The target is a peptidoglycan-binding protein from Streptomyces, or possibly one domain of it. Its site combines helical surface with an adjoining loop, and the binder is an antibody Fv.

Target sequence: MPGETTLRKLLGTLPGRPKPAAKVVDLSKLLAAARTDPAKSGTPVSYAGARIVEDALAAEGLLAKRYVDSHFGTQTKAAYAAWQRRCGYHGADADGLPGRASLDILAKHHGFTVTA

Starting design: VH: QVQLTESGPGLVAPSQSLSITCTVSGFSLTYYSLHWVRQPPGKGLEWLVVILVKGSTYYNSALKSRLSISKDNSKSQVFLKMNSLQTDDTAMYYCARYAGSLYWGQGTTLTVSS VL: DIELTQSPATLSVTPGDSVSLSCRASQSVSNNLHWYQQKSHESPRLLIKYASQSVSGIPSRFSGSGSGTDFTLSINSVETEDFGMYFCQQDLNYSLTFGGGTKLEIK

This is the structural model for those sequences.
């Protein structure tokens, strides 16, 4: 639990040191990218925040690094389905389309927050 | 190295309760769901129950009234309890890690006999 | 529940033969069908996942095919280490089911 000293550091009382930017993933934008991005990797990026999720999937060993390109295409969708299965979801619940429950688990392990 | 090790009482009298522990290593129960499956001698495999990463559970409907599952993530353990044992509950009991397919433990034998 | 029917129950072969094992589902499971080998006194071992996907560490002589209701495990040029039980398993939903198994035995 952060104390008062930690809060002063969060308020930037130390000279010249910016705080790291929080990583935030908007679930609605992520899901829209998963539904609309073309199958081919590296085509136009519809939501740059998809990269945060792809980095996490790569760290889990589910997505090859060459597909970490902010494009939620076939390979990223397959990797996300594998993540959903690791969480215990089956069939239609593990379709590669991000849901809140599976994304929250990924976010907890990889240090990002989820907004709707 | 991924390892699942089941431990239980081995021999139990009819009408008693079973408690079996699955101890896992090489992976975390905060990342993987876990199933229990049994195999009576010379027979096929029967799925019993799953516990998901977030703690949700699903039970074999024929056995649900006698089964419960829980886990302790910090101890890397999953617990199976089965009440009102009968001789036809005699089987090898496996825990298995799920991630789209099953990775099986070594199994532990339960014999229900008077 | 989704019933899986395996045939034949027993398959007697000579090493070097090529064989096919059948699994039929009572309703479509799409590609949610996996194959396991179980040798005597051992726990099951995954051979093929999602009907046809290879598994690391499994010899390439094992392959799978099919979708929906009809699935096949093929073993090209059976080796002596391949004798044992083979099970299919579906995970379309959370209630897993297994086939009754095919025993592969030496002729």
């Amino acid at each position: 639990m952060p104390g008062e000293t930690t809060l002063r550091k969060l308020l930037g009382t130390l000279p010249g040191r910016p705080k790291p930017a929080a990583k935030v993933v908007d679930l609605s934008k992520l899901l829209a990218a998963a539904r609309t991005d073309p199958a081919k990797s590296g085509t136009p990026v519809s939501y740059a925040g998809a990269r945060i999720v792809e980095d996490a999937l790569a760290a889990e060993g589910l997505l090859a690094k060459r597909y970490v390109d902010s494009h939620f295409g076939t390979q990223t969708k397959a990797a996300y389905a594998a993540w959903q299965r690791r969480c215990g979801y089956h069939g239609a619940d593990a379709d590669g389309l991000p849901g809140r429950a599976s994304l929250d688990i990924l976010a907890k392990h990889h240090g990002f927050t989820v907004t709707a | 190295q991924v390892q699942l090790t089941e431990s239980g009482p081995g021999l139990v009298a009819p009408s008693q309760s079973l408690s079996i522990t699955c101890t896992v290593s090489g992976f975390s129960l905060t990342y993987y769901s876990l199933h229990w499956v049994r195999q009576p001698p010379g027979k096929g495999l029967e799925w019993l129950v799953v516990i998901l990463v977030k703690g949700s559970t699903y039970y074999n409907s024929a056995l649900k009234s006698r089964l419960s599952i829980s886990k302790d993530n910090s101890k890397s353990q999953v617990f199976l309890k089965m009440n009102s044992l009968q001789t036809d509950d005699t089987a090898m009991y496996y825990c298995a890690r799920y991630a789209g397919s099953l990775y099986w433990g070594q199994g532990t034998t339960l014999t229900v006999s008077s | 529940d989704i019933e899986l029917t395996q045939s034949p129950a027993t398959l007697s072969v000579t090493p070097g033969d090529s064989v096919s094992l059948s699994c039929r589902a009572s309703q479509s499971v799409s590609n949610n069908l996996h194959w396991y080998q179980q040798k005597s006194h051992e726990s099951p071992r995954l051979l093929i996942k999602y009907a046809s996907q290879s598994v690391s560490g499994i010899p390439s002589r094992f392959s799978g095919s099919g979708s929906g209701t009809d699935f096949t495990l093929s073993i090209n040029s059976v080796e002596t280490e391949d004798f044992g039980m083979y099970f299919c398993q579906q995970d379309l939903n959370y209630s897993l089911t297994f086939g009754g198994g095919t025993k592969l035995e030496i002729k």

Residues are numbered sequentially along each chain, and binder residues are marked VH or VL. The target's helices contribute Glu60, Ala82, Trp83, Arg85, Arg86, Cys87, Ile105, His109 and His110, while the loop supplies Gly88 through Gly91 and Asp93. All structures and changes in binding described here come from computation, not experiment. Each candidate is built on, and compared with, the best design so far.

The first candidate, VH Gly100Asp in CDR-H3, gives a predicted gain and is kept. The glycine only grazes target Arg85, the aspartate only grazes Ala82 and Arg85, and VL Asn93 loses its backbone hydrogen bond to His90. These contacts do not explain the gain, though a negative charge may suit the nearby arginines.

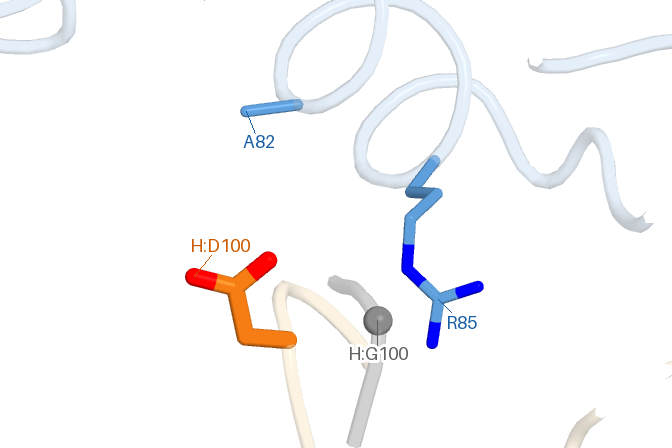
VH Gly100Asp beside target Ala82 and Arg85, with the old side chain gray, the new one orange and target residues blue. In every panel, a dashed line is a polar contact in that particular model; only those that persist from model to model count as bonds in the text.

Pairing VH Lys54Glu in CDR-H2 with VL Leu92Gln in CDR-L3 brings a predicted gain, and both are carried forward. The lysine lies against target Ala101 and Ile105; the glutamate keeps Ile105 and rests on Tyr89, hydrogen-bonding to it. VL position 92 retains its backbone bond to Gly91. The new bond may help, but neither mutation is tested alone.

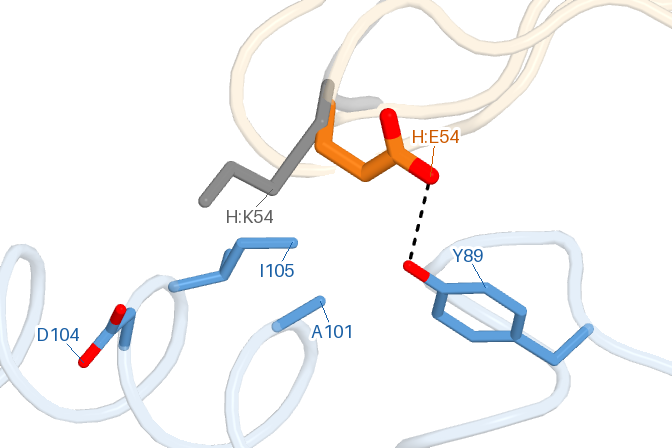
VH Lys54Glu with target Tyr89, Ala101, Asp104 and Ile105.

VH Leu52Asp in CDR-H2 causes a large predicted loss and is discarded. Leucine covers target Gly88 and Tyr89, whereas the aspartate variant cannot be placed reliably on the target. Burying a charge against this uncharged patch is probably costly.

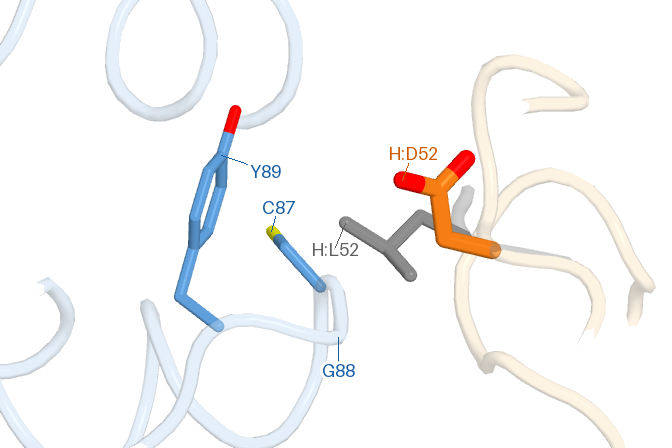
VH Leu52Asp with target Cys87, Gly88 and Tyr89.

With VL Leu96Phe in CDR-L3, the result is a predicted gain, and the mutation is retained. Leucine makes no consistent contact with the target, but phenylalanine reaches His90. The larger, flat side chain plausibly fills space beside the histidine ring.

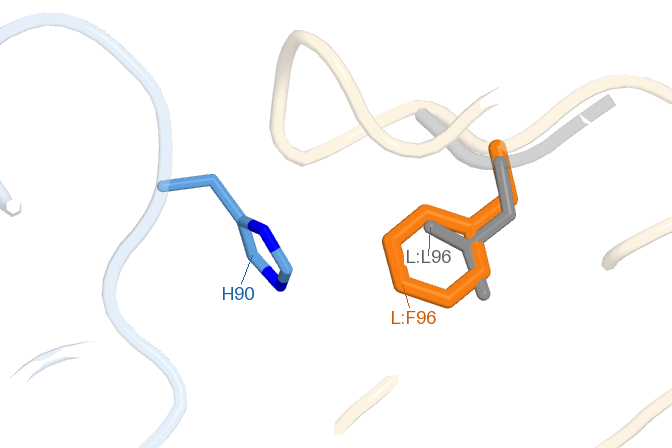
VL Leu96Phe with target His90.

VL Tyr50Pro in CDR-L2 leaves predicted binding essentially unchanged, so tyrosine stays. Its hydrogen bond to target Arg85 disappears, proline offers no lasting contact in return, and VH Glu54 no longer rests on Tyr89. The bond to Arg85 appears dispensable.

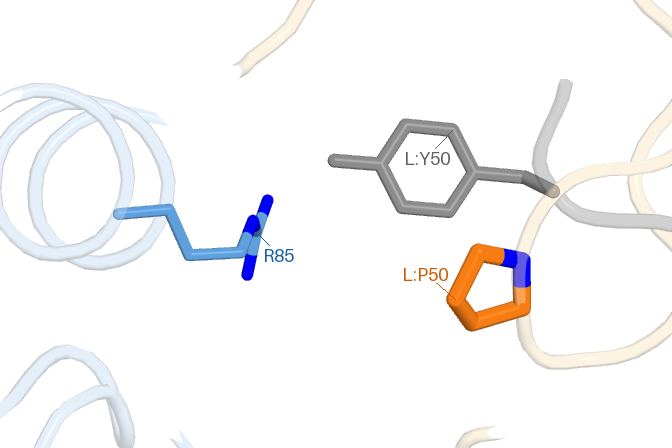
VL Tyr50Pro with target Arg85.

Together, VH Tyr31Phe in CDR-H1 and VL Tyr94Arg in CDR-L3 produce a large predicted loss, and neither is kept. Phenylalanine still touches target His109 but gives up the hydrogen bond to it and the contact with Trp83. Arginine forms a salt bridge with Asp93, yet abandons the tyrosine's packing against Tyr89 and His90. The salt bridge apparently cannot offset the combined losses.

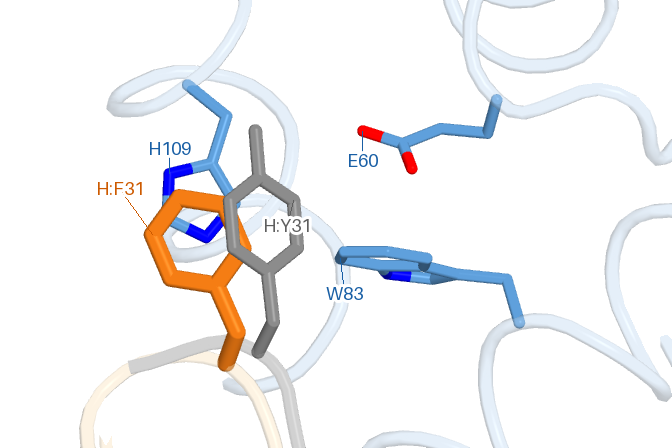
VH Tyr31Phe with target Glu60, Trp83 and His109.

The CDR-L3 pair VL Gln92Lys and VL Tyr94Ile leads to a large predicted loss and is set aside. Lysine lacks the backbone hydrogen bond to target Gly91. Isoleucine, shorter than tyrosine and without a hydroxyl, holds His90 but loses Tyr89 and Asp93. Either mutation could loosen the grip on the target loop.

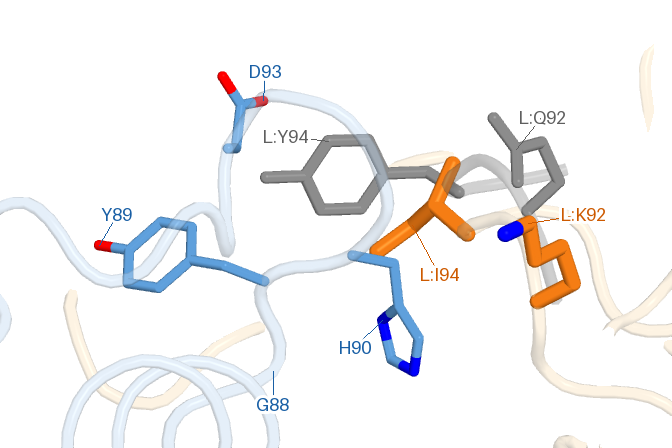
VL Tyr94Ile and VL Gln92Lys with target Gly88, Tyr89, His90 and Asp93.

For VL Phe96Arg in CDR-L3, the prediction is little different, and phenylalanine remains. Arginine merely brushes target His90, and VH Tyr98 also loses its packing there. Meanwhile Arg86 gains a hydrogen bond from VH Tyr32, contact with VH Ala99 and a salt bridge with VH Asp100. Gains at one target residue may balance losses at the other.

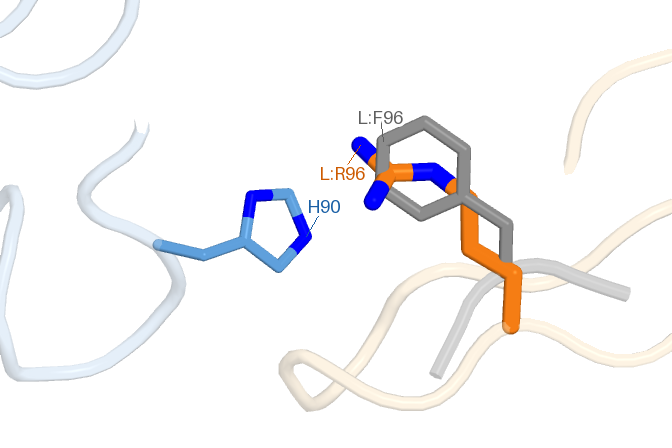
VL Phe96Arg with target His90.

VH Leu52Met in CDR-H2 makes no appreciable predicted difference and is not adopted. Methionine lies over target Gly88 and Tyr89 as leucine does, suggesting that this patch accepts nonpolar side chains of similar size.

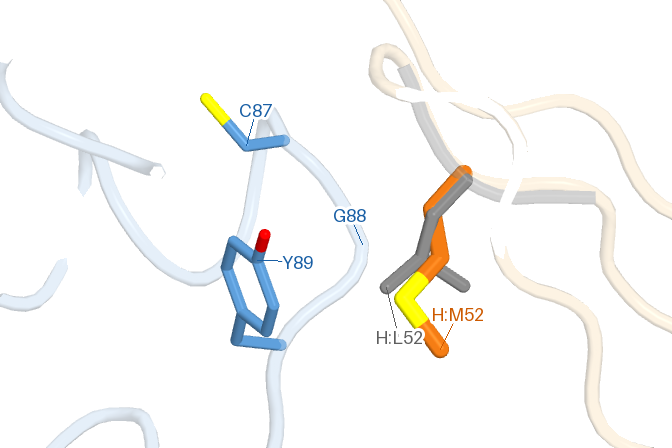
VH Leu52Met with target Cys87, Gly88 and Tyr89.

Combining VH Tyr31Arg and VH Ser33His in CDR-H1 results in a large predicted loss, and the pair is dropped. Beforehand, the tyrosine contacts target Trp83 and His109, and the serine sits at the edge of Arg86, Cys87 and Gly88. The variant has no dependable modelled pose, so its contacts cannot be read.

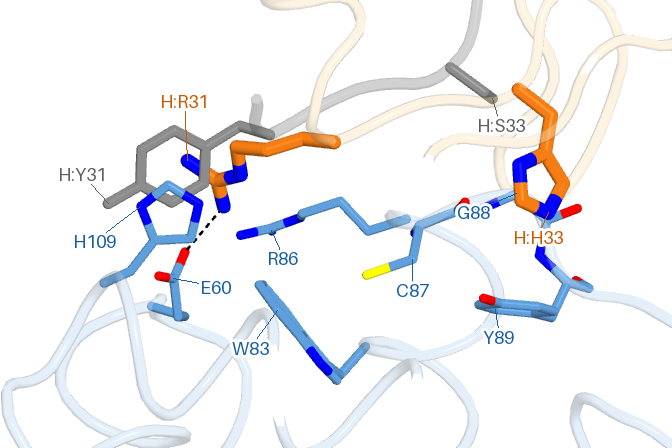
VH Tyr31Arg and VH Ser33His with target Glu60, Trp83, Arg86, Cys87, Gly88, Tyr89 and His109.

VH Tyr31Arg alone yields a predicted gain and joins the best design so far. Arginine gives up target Trp83 but preserves the hydrogen bond to His109 and adds a salt bridge with Glu60, a likely source of the gain. VH Thr30 also gains a hydrogen bond to His109, and VH Ser33 one to the Arg86 backbone. This implicates Ser33His in the preceding loss, perhaps because histidine is too bulky there.

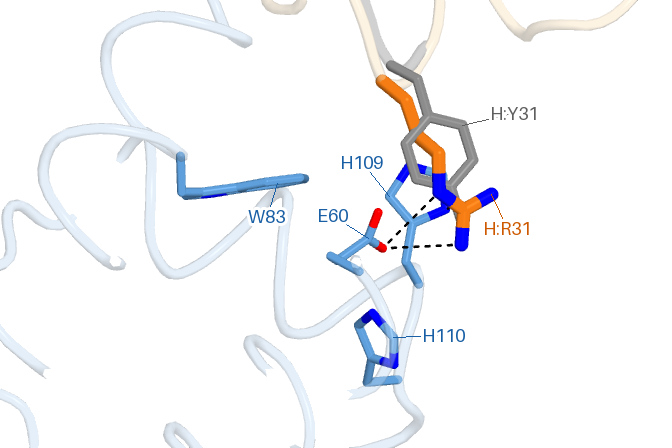
VH Tyr31Arg with target Glu60, Trp83, His109 and His110.

Applying VH Arg31Tyr with VL Tyr94Trp incurs a large predicted loss, and both are declined. The restored tyrosine packs broadly but lacks the salt bridge to target Glu60, and the bonds just gained by VH Thr30 and VH Ser33 vanish. Tryptophan keeps Tyr89, His90 and the hydrogen bond to Asp93, and adds Gly88. The reversion probably explains part of the loss; the contacts show no clear penalty for tryptophan.

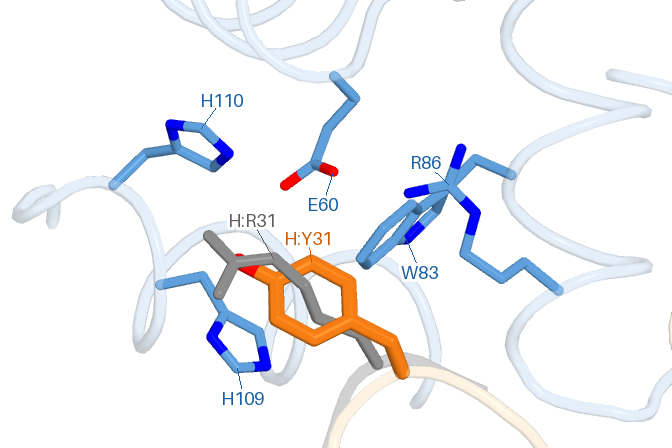
VH Arg31Tyr with target Glu60, Trp83, Arg86, His109 and His110.

VH Ser33Asn in CDR-H1 with VL Asn93His in CDR-L3 shows a large predicted loss and goes no further. The serine hydrogen-bonds to the backbone of target Arg86, while VL Asn93 scarcely meets His90. No trustworthy pose emerges for the variant. Crowding at VH position 33 would fit the earlier histidine result, although the VL mutation may contribute.

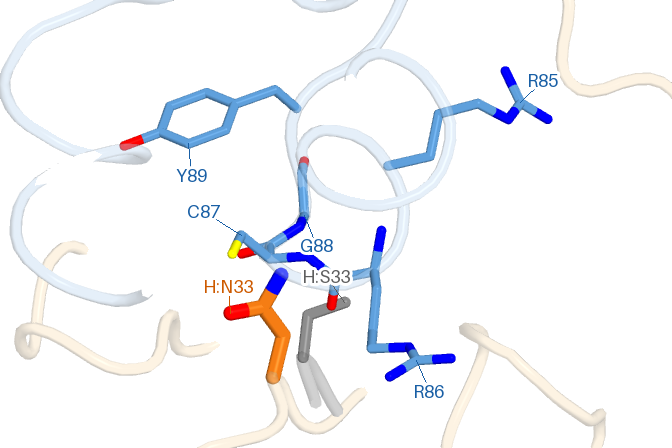
VH Ser33Asn, with the variant laid onto the earlier design's pose, beside target Arg85, Arg86, Cys87, Gly88 and Tyr89.

Introducing VH Leu52Tyr in CDR-H2 and VL Asp91Tyr in CDR-L3 gives a large predicted loss, so neither is taken up. The VH tyrosine still covers target Gly88 and Tyr89, and the VL tyrosine touches His90 without the former backbone hydrogen bond. Despite new contacts elsewhere, VH Tyr98 loses His90 and VL Tyr94 loses Tyr89. The added bulk may disturb packing around the loop.

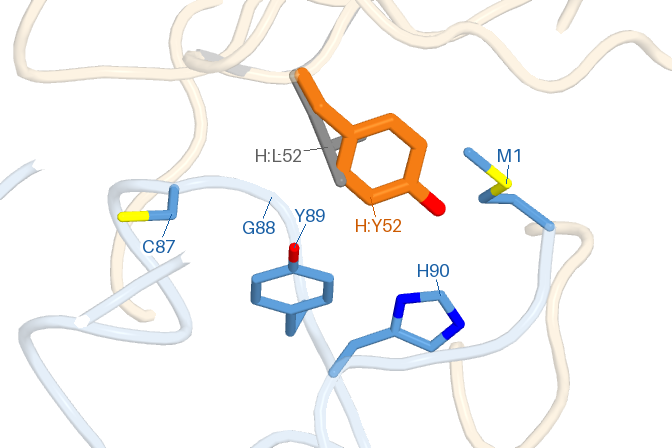
VH Leu52Tyr with target Met1, Cys87, Gly88, Tyr89 and His90.

When VH Arg31Tyr accompanies VL Tyr94Met, a large predicted loss follows and the best design so far stands. A hydrogen bond replaces the salt bridge to target Glu60, and VH Ser33 loses its bonds to Arg86. Methionine lies along Tyr89, His90 and Asp93 but cannot donate tyrosine's hydrogen bond. New backbone bonds from CDR-L3 to target Gly91 and Ala92 seem insufficient to compensate.

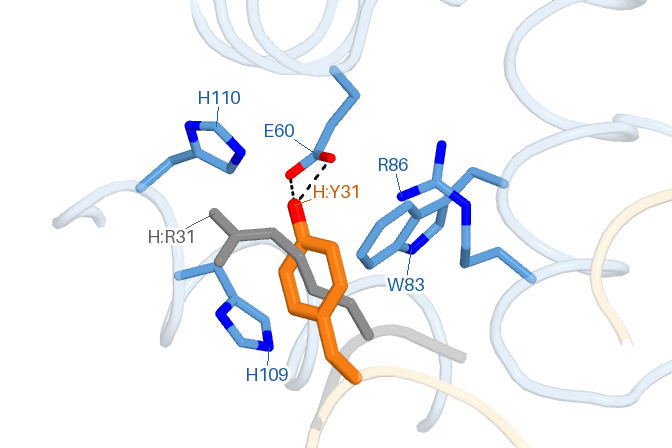
VH Arg31Tyr with target Glu60, Trp83, Arg86, His109 and His110.

VH Ala99Asp in CDR-H3 and VL Asn32Tyr in CDR-L1 together deliver a predicted gain and are kept. Where alanine only skims target Arg85 and Arg86, aspartate forms a salt bridge with Arg86. The asparagine has no stable contact, whereas tyrosine lies against Arg85, and VL Tyr94 adds a hydrogen bond to the His90 backbone. Both mutations suit arginine chemically, but their contributions cannot be separated.

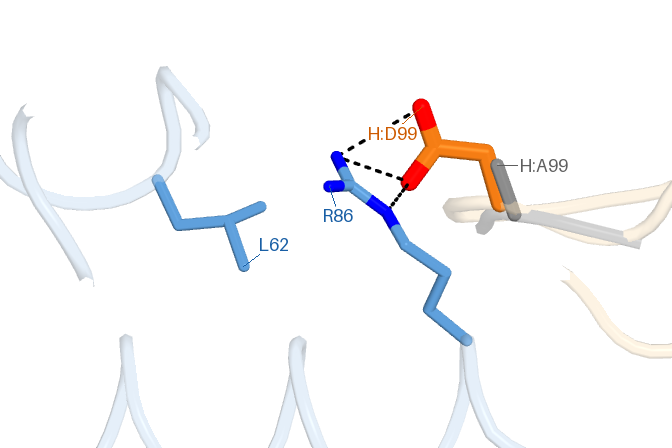
VH Ala99Asp with target Leu62 and Arg86.

This candidate is the best overall, with a confidently modelled interface and a large predicted gain over the start. It carries VH Tyr31Arg, Lys54Glu, Ala99Asp and Gly100Asp, and VL Asn32Tyr, Leu92Gln and Leu96Phe.

Final design: VH: QVQLTESGPGLVAPSQSLSITCTVSGFSLTRYSLHWVRQPPGKGLEWLVVILVEGSTYYNSALKSRLSISKDNSKSQVFLKMNSLQTDDTAMYYCARYDDSLYWGQGTTLTVSS VL: DIELTQSPATLSVTPGDSVSLSCRASQSVSNYLHWYQQKSHESPRLLIKYASQSVSGIPSRFSGSGSGTDFTLSINSVETEDFGMYFCQQDQNYSFTFGGGTKLEIK

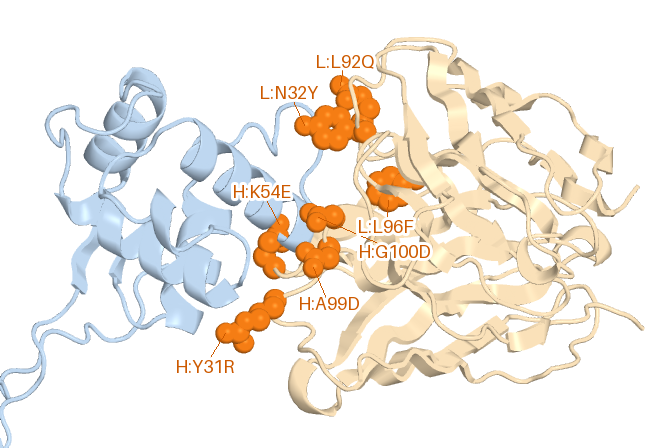
The final complex, with the target pale blue, the binder pale orange and side chains that differ from the start as orange spheres.

On the helices, the predictions favor complementary charge: arginine at VH 31 to engage target Glu60 and His109, and aspartate at VH 100 near Arg85. Aspartate at VH 99 and tyrosine at VL 32, supported only as a pair, meet Arg86 and Arg85. Backbone bonds from VH Ser33 to Arg86 and VH Val53 to Cys87 anchor the final pose.

On the loop, they favor close packing with hydrogen bonds: leucine or methionine at VH 52 over Gly88 and Tyr89, and phenylalanine at VL 96 beside His90, though arginine does about as well. Glutamate at VH 54, introduced with glutamine at VL 92, bonds to Tyr89, and tyrosine at VL 94 spans Tyr89, His90 and Asp93. The predictions argue against aspartate at VH 52 and, less directly because other mutations accompany them, against enlarging VH Ser33, replacing VL Tyr94, or placing tyrosines at both VH 52 and VL 91.